Shaping a nanobody against a phosphohexomutase domain

A phenylalanine stands on a strand of the target, the only aromatic residue in a site otherwise made largely of aliphatic, charged and amide side chains. The target is an alpha-D-phosphohexomutase C-terminal domain-containing protein from a Candidatus Aminicenantes bacterium, and the binder is a 115-residue nanobody. All structures and outcomes here are computed predictions, and none has been measured.

Target sequence: MVAVAFVLDLLSCRQERLSDVVQRFPPLVFKKIKVPILPEKMYRLMSRLEKELAAKNPDVTDGLTITQPKLWFNIRPSSTEFILRIFIEGEEEQAVEQVSRELEELISQ

Starting nanobody: QVQLVESGGALVQPGGSLRLSCAASGFTLSYYTLRWYRQAPGKEREWVAGMKYLIGAISYEDSVKGRFTISRDDARNTVYLQMNSLKPEDTAVYYCNVEGSRDYWGQGTQVTVSS

Modelled complex:
Amino acid sequence: MVAVAFVLDLLSCRQERLSDVVQRFPPLVFKKIKVPILPEKMYRLMSRLEKELAAKNPDVTDGLTITQPKLWFNIRPSSTEFILRIFIEGEEEQAVEQVSRELEELISQ
Amino acid sequence: QVQLVESGGALVQPGGSLRLSCAASGFTLSYYTLRWYRQAPGKEREWVAGMKYLIGAISYEDSVKGRFTISRDDARNTVYLQMNSLKPEDTAVYYCNVEGSRDYWGQGTQVTVSS
């Protein structure tokens, strides 16, 4: 959301097309993951993840958000769908894939 | 392109120490599961040590526990293997490995432990 709004503001101020702006910035890789989780386990899982990821200094205002150089991810419960939603964005496709694999492994423990 | 280059292999006497380095280019090492493997002449490549990204879990093959230490320097985009109390059975080509959609391997560095 914030990244999209920033790009739109840039295009508006400079009278540029989105395709022109994208060519000037490194391509970003996005991955969205849904992990089925029983509703009765949701709180325990989020609490465990917060403890285990504490060294990464998570921002807990909207689930768990960890921001690192060149990569960030967010883990958020959806009580209406009985899932964890995971968003990962980064500059390197392989890094995004590797972090997603480790997150899924960590969640399935 | 993605490249891993191991260095630091040498001939040492039993009981000696070496520090292996694995420098990465073309990607950011810190977000990956990092591994060291070794292959002795005529043997299968075997896992030695590993380090995960998220929780920082470190693990070692039983025969090297307490003697070898894996570490990383994110600023230098490099992983290390500190090898102490070296034994002749540690003689091998040592490879670093980065787990991805396809595993990436360096060319290896020769460690020889001999009197």
């Amino acid at each position: 959301m914030v990244a999209v709004a920033f790009v739109l503001d840039l295009l508006s101020c400079r009278q540029e097309r989105l395709s022109d702006v994208v060519q000037r910035f490194p391509p970003l890789v996005f991955k969205k993951i849904k992990v089925p989780i029983l509703p009765e386990k949701m709180y325990r899982l989020m609490s465990r993840l917060e403890k285990e990821l504490a060294a990464k200094n998570p921002d807990v205002t909207d689930g768990l958000t960890i921001t690192q150089p060149k990569l960030w991810f967010n883990i958020r419960p959806s009580s209406t769908e009985f899932i964890l939603r995971i968003f990962i964005e980064g500059e390197e496709e392989q890094a995004v894939e590797q972090v997603s694999r480790e997150l899924e492994e960590l969640i399935s423990q | 392109q993605v490249q891993l280059v191991e260095s630091g292999g040498a001939l040492v006497q039993p009981g000696g120490s070496l520090r292996l380095s694995c420098a990465a280019s073309g990607f950011t090492l810190s977000y990956y599961t990092l591994r060291w493997y070794r292959q002795a002449p005529g043997k299968e490549r075997e896992w030695v040590a590993g380090m995960k990204y998220l929780i920082g879990a470190i693990s070692y093959e039983d025969s090297v526990k307490g003697r070898f230490t894996i570490s990383r320097d994110d600023a230098r985009n490099t992983v290390y293997l500190q090898m102490n109390s070296l034994k002749p059975e540690d003689t091998a080509v040592y490879y670093c490995n980065v787990e991805g959609s396809r595993d990436y391997w360096g060319q290896g560095t020769q460690v020889t432990v001999s009197s």

Numbering runs sequentially along each chain and follows no antibody scheme. At the start, the binder's CDR2 loop sets Leu54 against that phenylalanine, Phe73, with Tyr53 and Ile55 on either side. CDR1 offers Thr28, Tyr31, Tyr32 and Thr33, while CDR3 reaches the target's helical Gln94 and Arg101. Each trial is built on the current lead and compared with it.

Trial 1 changes Thr28 to Asp in CDR1 and Gly100 to Ala in CDR3, and the pair ranks higher. Asp28 gives up threonine's side-chain hydrogen bond to the target's Glu92, keeps the backbone one, and forms a salt bridge with the target's Lys70. Ala100 rests its methyl on the target's Gln94, which glycine only grazes, and its backbone bonds to the target's Arg101. Either replacement could be responsible, and both are carried forward.

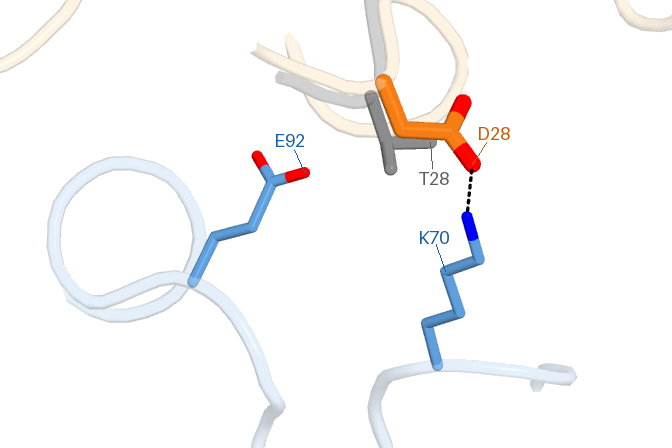
Thr28 to Asp beside Lys70 and Glu92, with the old side chain gray, the new one orange and target residues blue. Here and below, any dashes link polar atoms that lie close in one sampled model; only those that persist from model to model count as bonds in the text.

Trial 2, Tyr32 to Asp in CDR1, is predicted to be very harmful. The tyrosine lies along the target's Gln94, Ala95 and Gln98, hydrogen bonding to Glu92 and the Ala95 backbone. The variant cannot be placed reliably, but aspartate presumably loses that coverage while bringing a negative charge near Glu92.

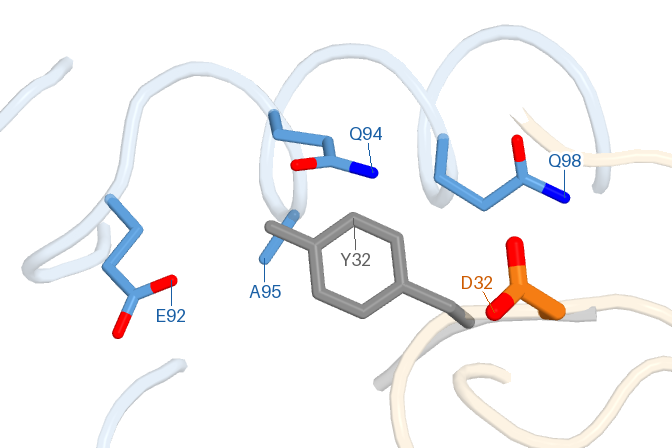
Tyr32 to Asp, with the target's Glu92, Gln94, Ala95 and Gln98.

In trial 3, Tyr32 to Gln is inferior by the score, and its pose is also uncertain. Glutamine is neutral and can donate hydrogen bonds, which may explain why it costs less than aspartate. It still lacks a broad ring to lay against the helix, and Tyr32 stays.

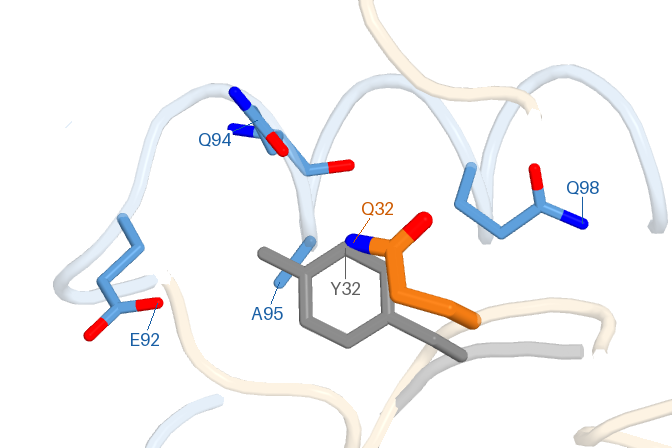
Tyr32 to Gln, with the target's Glu92, Gln94, Ala95 and Gln98.

Trial 4 changes Tyr53 to Asp in CDR2 and ranks far lower. Tyr53 sits against the target's Lys56 and Val99, with a hydrogen bond from its backbone to Lys56. An acid might seem a natural partner for that lysine, yet no dependable pose emerges. Probably the ring's contact with the valine and the lysine's hydrocarbon stem matters more.

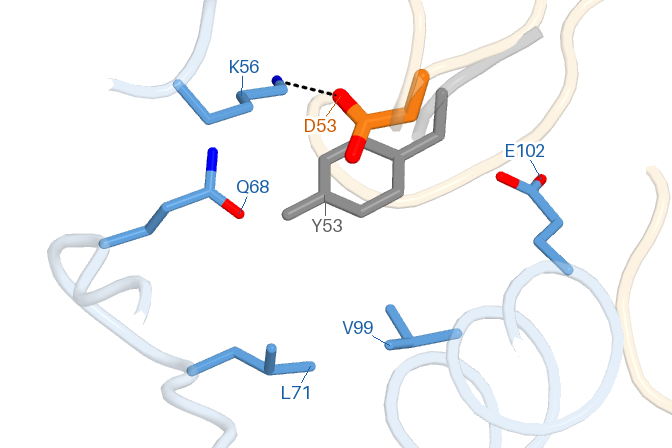
Tyr53 to Asp among the target's Lys56, Gln68, Val99 and Glu102.

Trial 5 combines Tyr31 to Arg with Leu54 to Ala, making the nanobody much less likely to bind, by the model. Tyr31 normally covers the target's Gln68, Lys70 and Leu71, while Leu54 nestles among its Leu53, Phe73, Glu102 and Leu103. Arginine may be repelled by Lys70, and alanine may leave a hydrophobic hollow unfilled. With two replacements and no trustworthy pose, the blame cannot be divided.

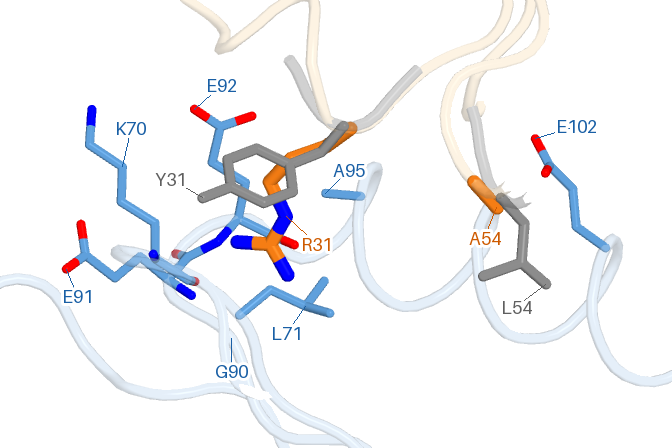
Tyr31 to Arg and Leu54 to Ala, laid onto the earlier design's pose, near the target's Lys70, Leu71, Glu92 and Glu102.

Tyr53 to Lys, in trial 6, is far inferior by the score. The aromatic ring that meets the target's Lys56 and Val99 is gone, and the binder finds no settled position. Since both signs of charge fare badly here, loss of the ring is a likelier explanation than repulsion alone.

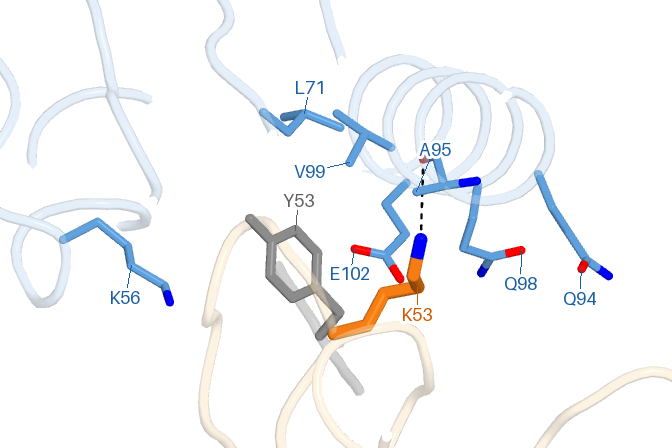
Tyr53 to Lys, with target residues including Lys56, Val99 and Glu102.

Trial 7, Ser101 to Leu in CDR3, is predicted to be helpful. Serine hydrogen bonds to the target's Gln94, whereas leucine leans against it. A glutamine offers methylenes and a flat amide face, so covering it may be worth more than a hydrogen bond that water could also supply. The binder's Thr33 loses a bond to the target's Gln98, but Leu101 joins the current lead.

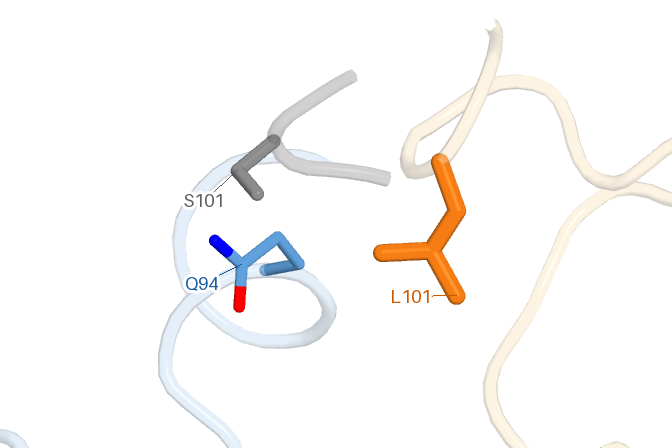
Ser101 to Leu beside the target's Gln94, with the old binder laid onto the new pose.

Trial 8 pairs Asp28 to Tyr with Tyr53 to Glu and ranks far lower. One replacement removes the acid that pairs with the target's Lys70. The other removes the ring on its Lys56 and Val99, along with a hydrogen bond to Gln68. The new geometry is unresolved, and although the result fits the earlier losses at position 53, Tyr28 may contribute.

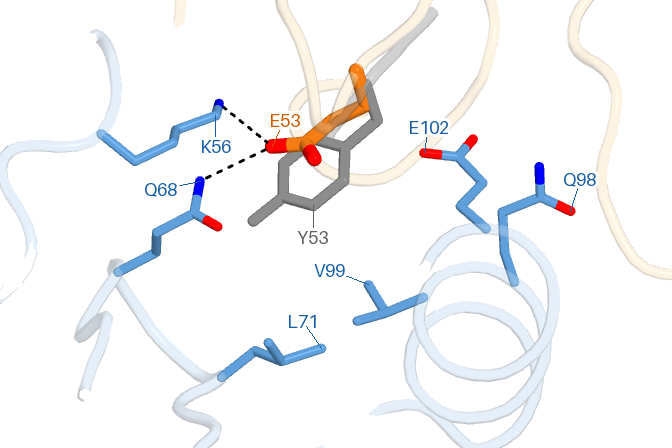
Tyr53 to Glu near the target's Lys56, Gln68, Val99 and Glu102.

In trial 9, Thr33 to Leu with Tyr53 to Glu is predicted to be strongly harmful, again without a reliable pose. Leucine cannot make the hydrogen bond that Thr33 now gives the target's Glu102. Glu53, shared with the previous trial, is the natural suspect, but neither replacement is tested alone.

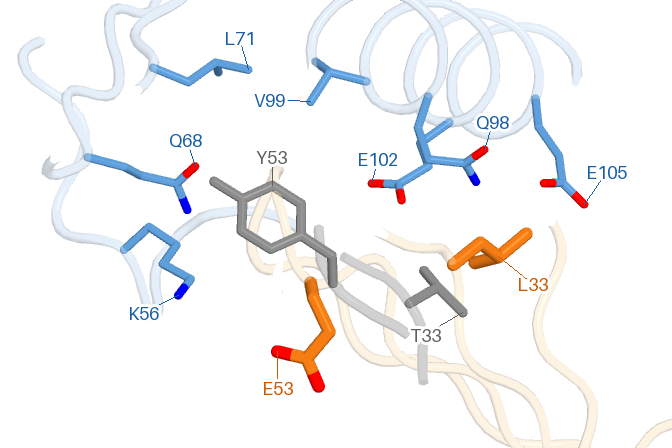
Tyr53 to Glu and Thr33 to Leu, with the target's Lys56, Gln98, Val99, Glu102 and Glu105.

Trial 10 changes Tyr104 to Ser in CDR3, and the result is superior by the score. Although Tyr104 touches the target's Gln94 in the starting design, it has no persistent contact in the current lead, and serine makes none either. The contacts do not explain the gain. Ser104 is kept.

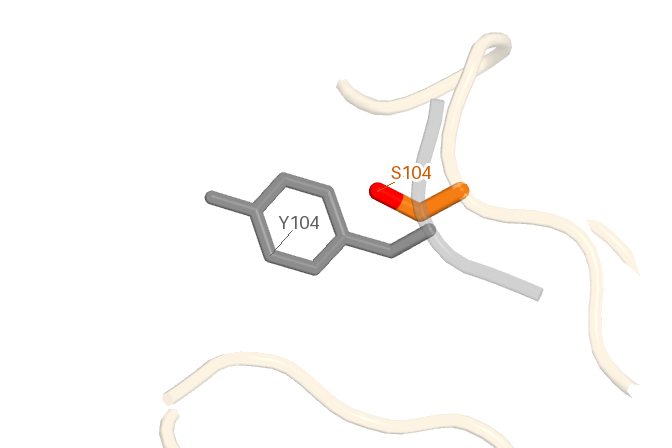
Tyr104 to Ser, with no target residue close enough to draw.

With Tyr32 to Phe and Ile55 to Tyr, trial 11 is much less likely to bind, by the model. Phenylalanine keeps the ring but lacks the hydroxyl for bonding to the target's Glu92. In CDR2, tyrosine may be too bulky where isoleucine meets the target's Leu106. The variant's placement is uncertain, and either replacement could account for the drop.

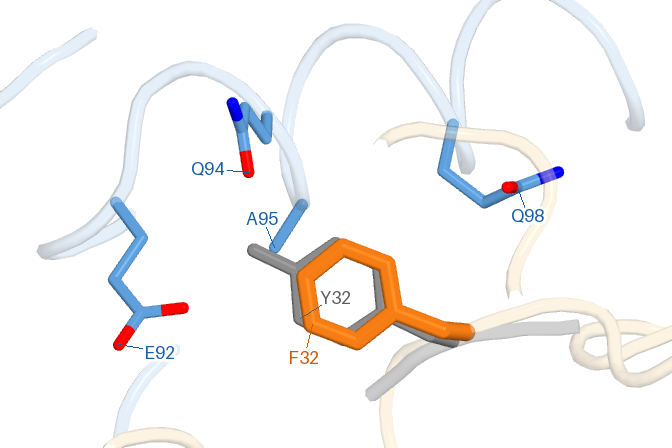
Tyr32 to Phe against the target's Glu92, Gln94, Ala95 and Gln98.

Trial 12 brings Phe27 to Leu in CDR1 together with Ile55 to Thr, and it ranks higher. Position 27 only brushes the target's Glu92, before and after. Thr55 keeps the contact with the target's Leu106 and adds one with Glu52, so a small, partly polar side chain may suit this mixed surface. The binder's Asp28 loses its backbone bond to Glu92. Both replacements enter the current lead, their separate contributions unknown.

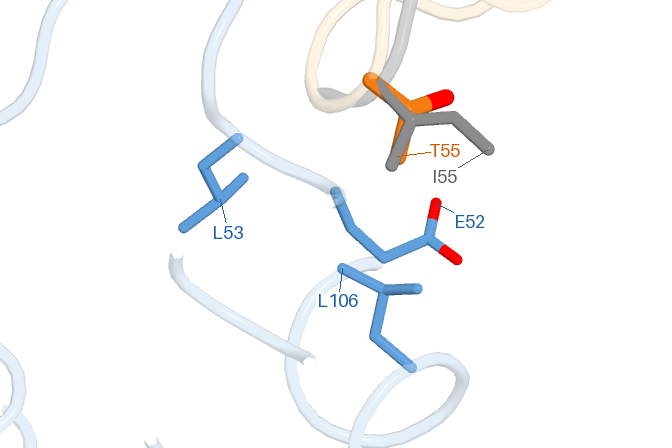
Ile55 to Thr beside the target's Glu52, Leu53 and Leu106.

Leu54 to Trp, in trial 13, is far inferior by the score. The indole still meets the target's Leu53, Phe73 and Glu102 and reaches on to Ile66, Leu71 and Val99, but it loses Leu103 and the backbone hydrogen bond to Glu102. The binder's Thr55 and Leu101 also come off the target's Leu106 and Gln94, respectively. The larger ring apparently buys its extra contacts by disturbing how the loops sit.

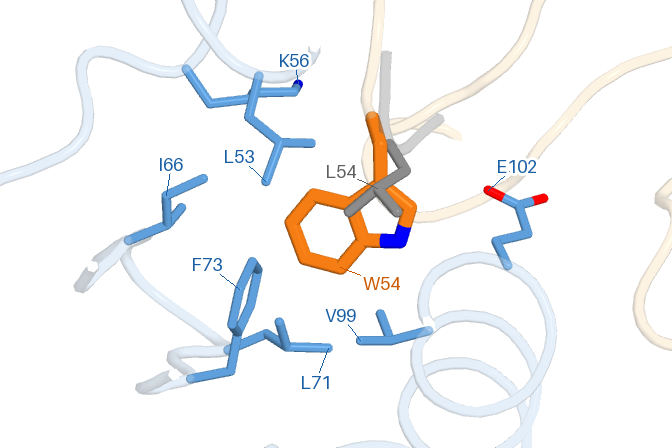
Leu54 to Trp among the target's Leu53, Ile66, Leu71, Phe73, Val99 and Glu102.

Trial 14, Asp28 to Thr with Thr33 to Arg, is predicted to be harmful. Thr28 recovers its bonds to the target's Glu92 but forfeits the Lys70 salt bridge. Arg33 trades hydrogen bonds with the target's Gln98 and Glu102 for salt bridges to Glu102 and Glu105. Meanwhile the binder's Tyr31 loses its backbone bond to Gln98, and its Leu101 leaves the target's Gln94. The new charge pairs seem not to repay these combined losses.

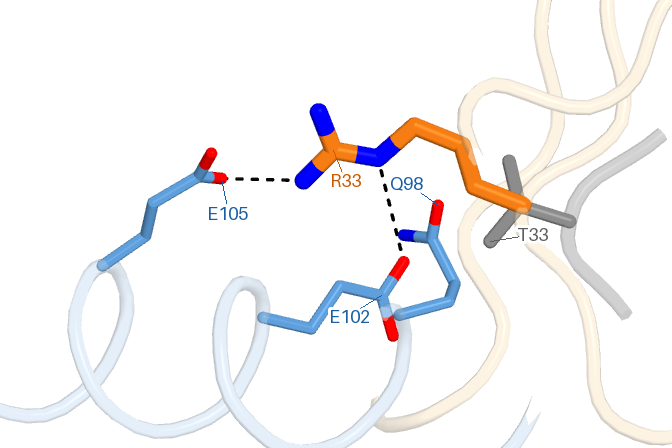
Thr33 to Arg with the target's Gln98, Glu102 and Glu105.

Trial 15 changes Tyr31 to Glu and ranks far lower. Tyrosine covers the target's Gln68, Lys70 and Leu71 and bonds to the Lys70 backbone, whereas glutamate holds no lasting contact. The binder shifts, separating its Asp28 from the target's Lys70 and its Tyr32 from the target's Gln94. This suggests that Tyr31 helps position the rest of CDR1.

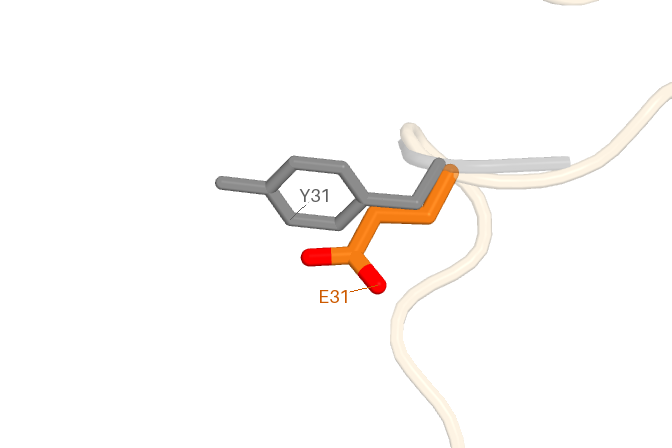
Tyr31 to Glu, with the old binder laid onto the new pose and no target residue near enough to draw.

Trial 16 joins Leu54 to Tyr with Ala100 to Leu, and by the model binding becomes much less likely. Both add bulk, one beside the target's Phe73 and the other at its Gln94, and no convincing pose results. Crowding at position 54 would agree with the tryptophan result, though Leu100 may share the blame.

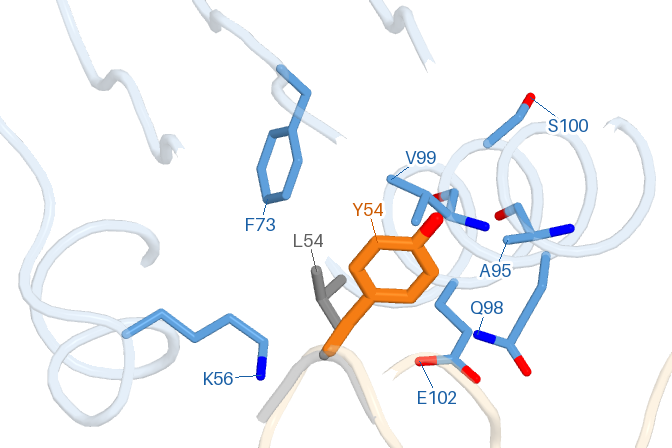
Leu54 to Tyr, laid onto the earlier design's pose, near the target's Lys56, Phe73, Val99 and Glu102.

The best design is therefore the one from trial 12, which ranks far higher than the start and has a confidently predicted interface. It carries Phe27 to Leu, Thr28 to Asp, Ile55 to Thr, Gly100 to Ala, Ser101 to Leu and Tyr104 to Ser.

Final nanobody: QVQLVESGGALVQPGGSLRLSCAASGLDLSYYTLRWYRQAPGKEREWVAGMKYLTGAISYEDSVKGRFTISRDDARNTVYLQMNSLKPEDTAVYYCNVEALRDSWGQGTQVTVSS

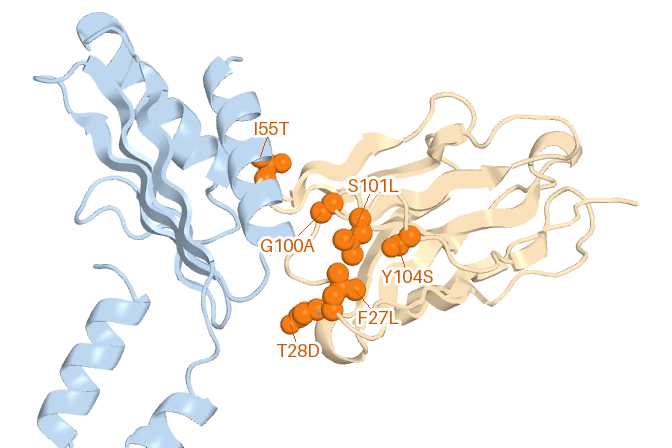
The whole final complex, with the target pale blue, the binder pale orange and side chains that differ from the start as orange spheres.

The predictions favor a binder built around three tyrosines and a leucine. Tyr31 covers the target's Gln68, Lys70 and Leu71, Tyr32 spans its Glu92, Gln94 and Ala95, and Tyr53 rests on its Lys56 and Val99. Leu54 supplies a medium-sized aliphatic side chain at the target's Phe73 while bonding through its backbone to Glu102. Around this core, the favored design pairs Asp28 with the target's Lys70, and retains Thr33 and the untested Lys52 opposite the target's Glu102 and Glu105. It covers the target's Gln94 with Ala100 and Leu101 and keeps positions 55 and 104 small and polar, although only Leu101 and Ser104 earn their gains as single replacements. The predictions argue against exchanging the three tyrosines for charged or smaller polar residues, putting a large aromatic at position 54, or adding contacts at the expense of those that already seat the loops.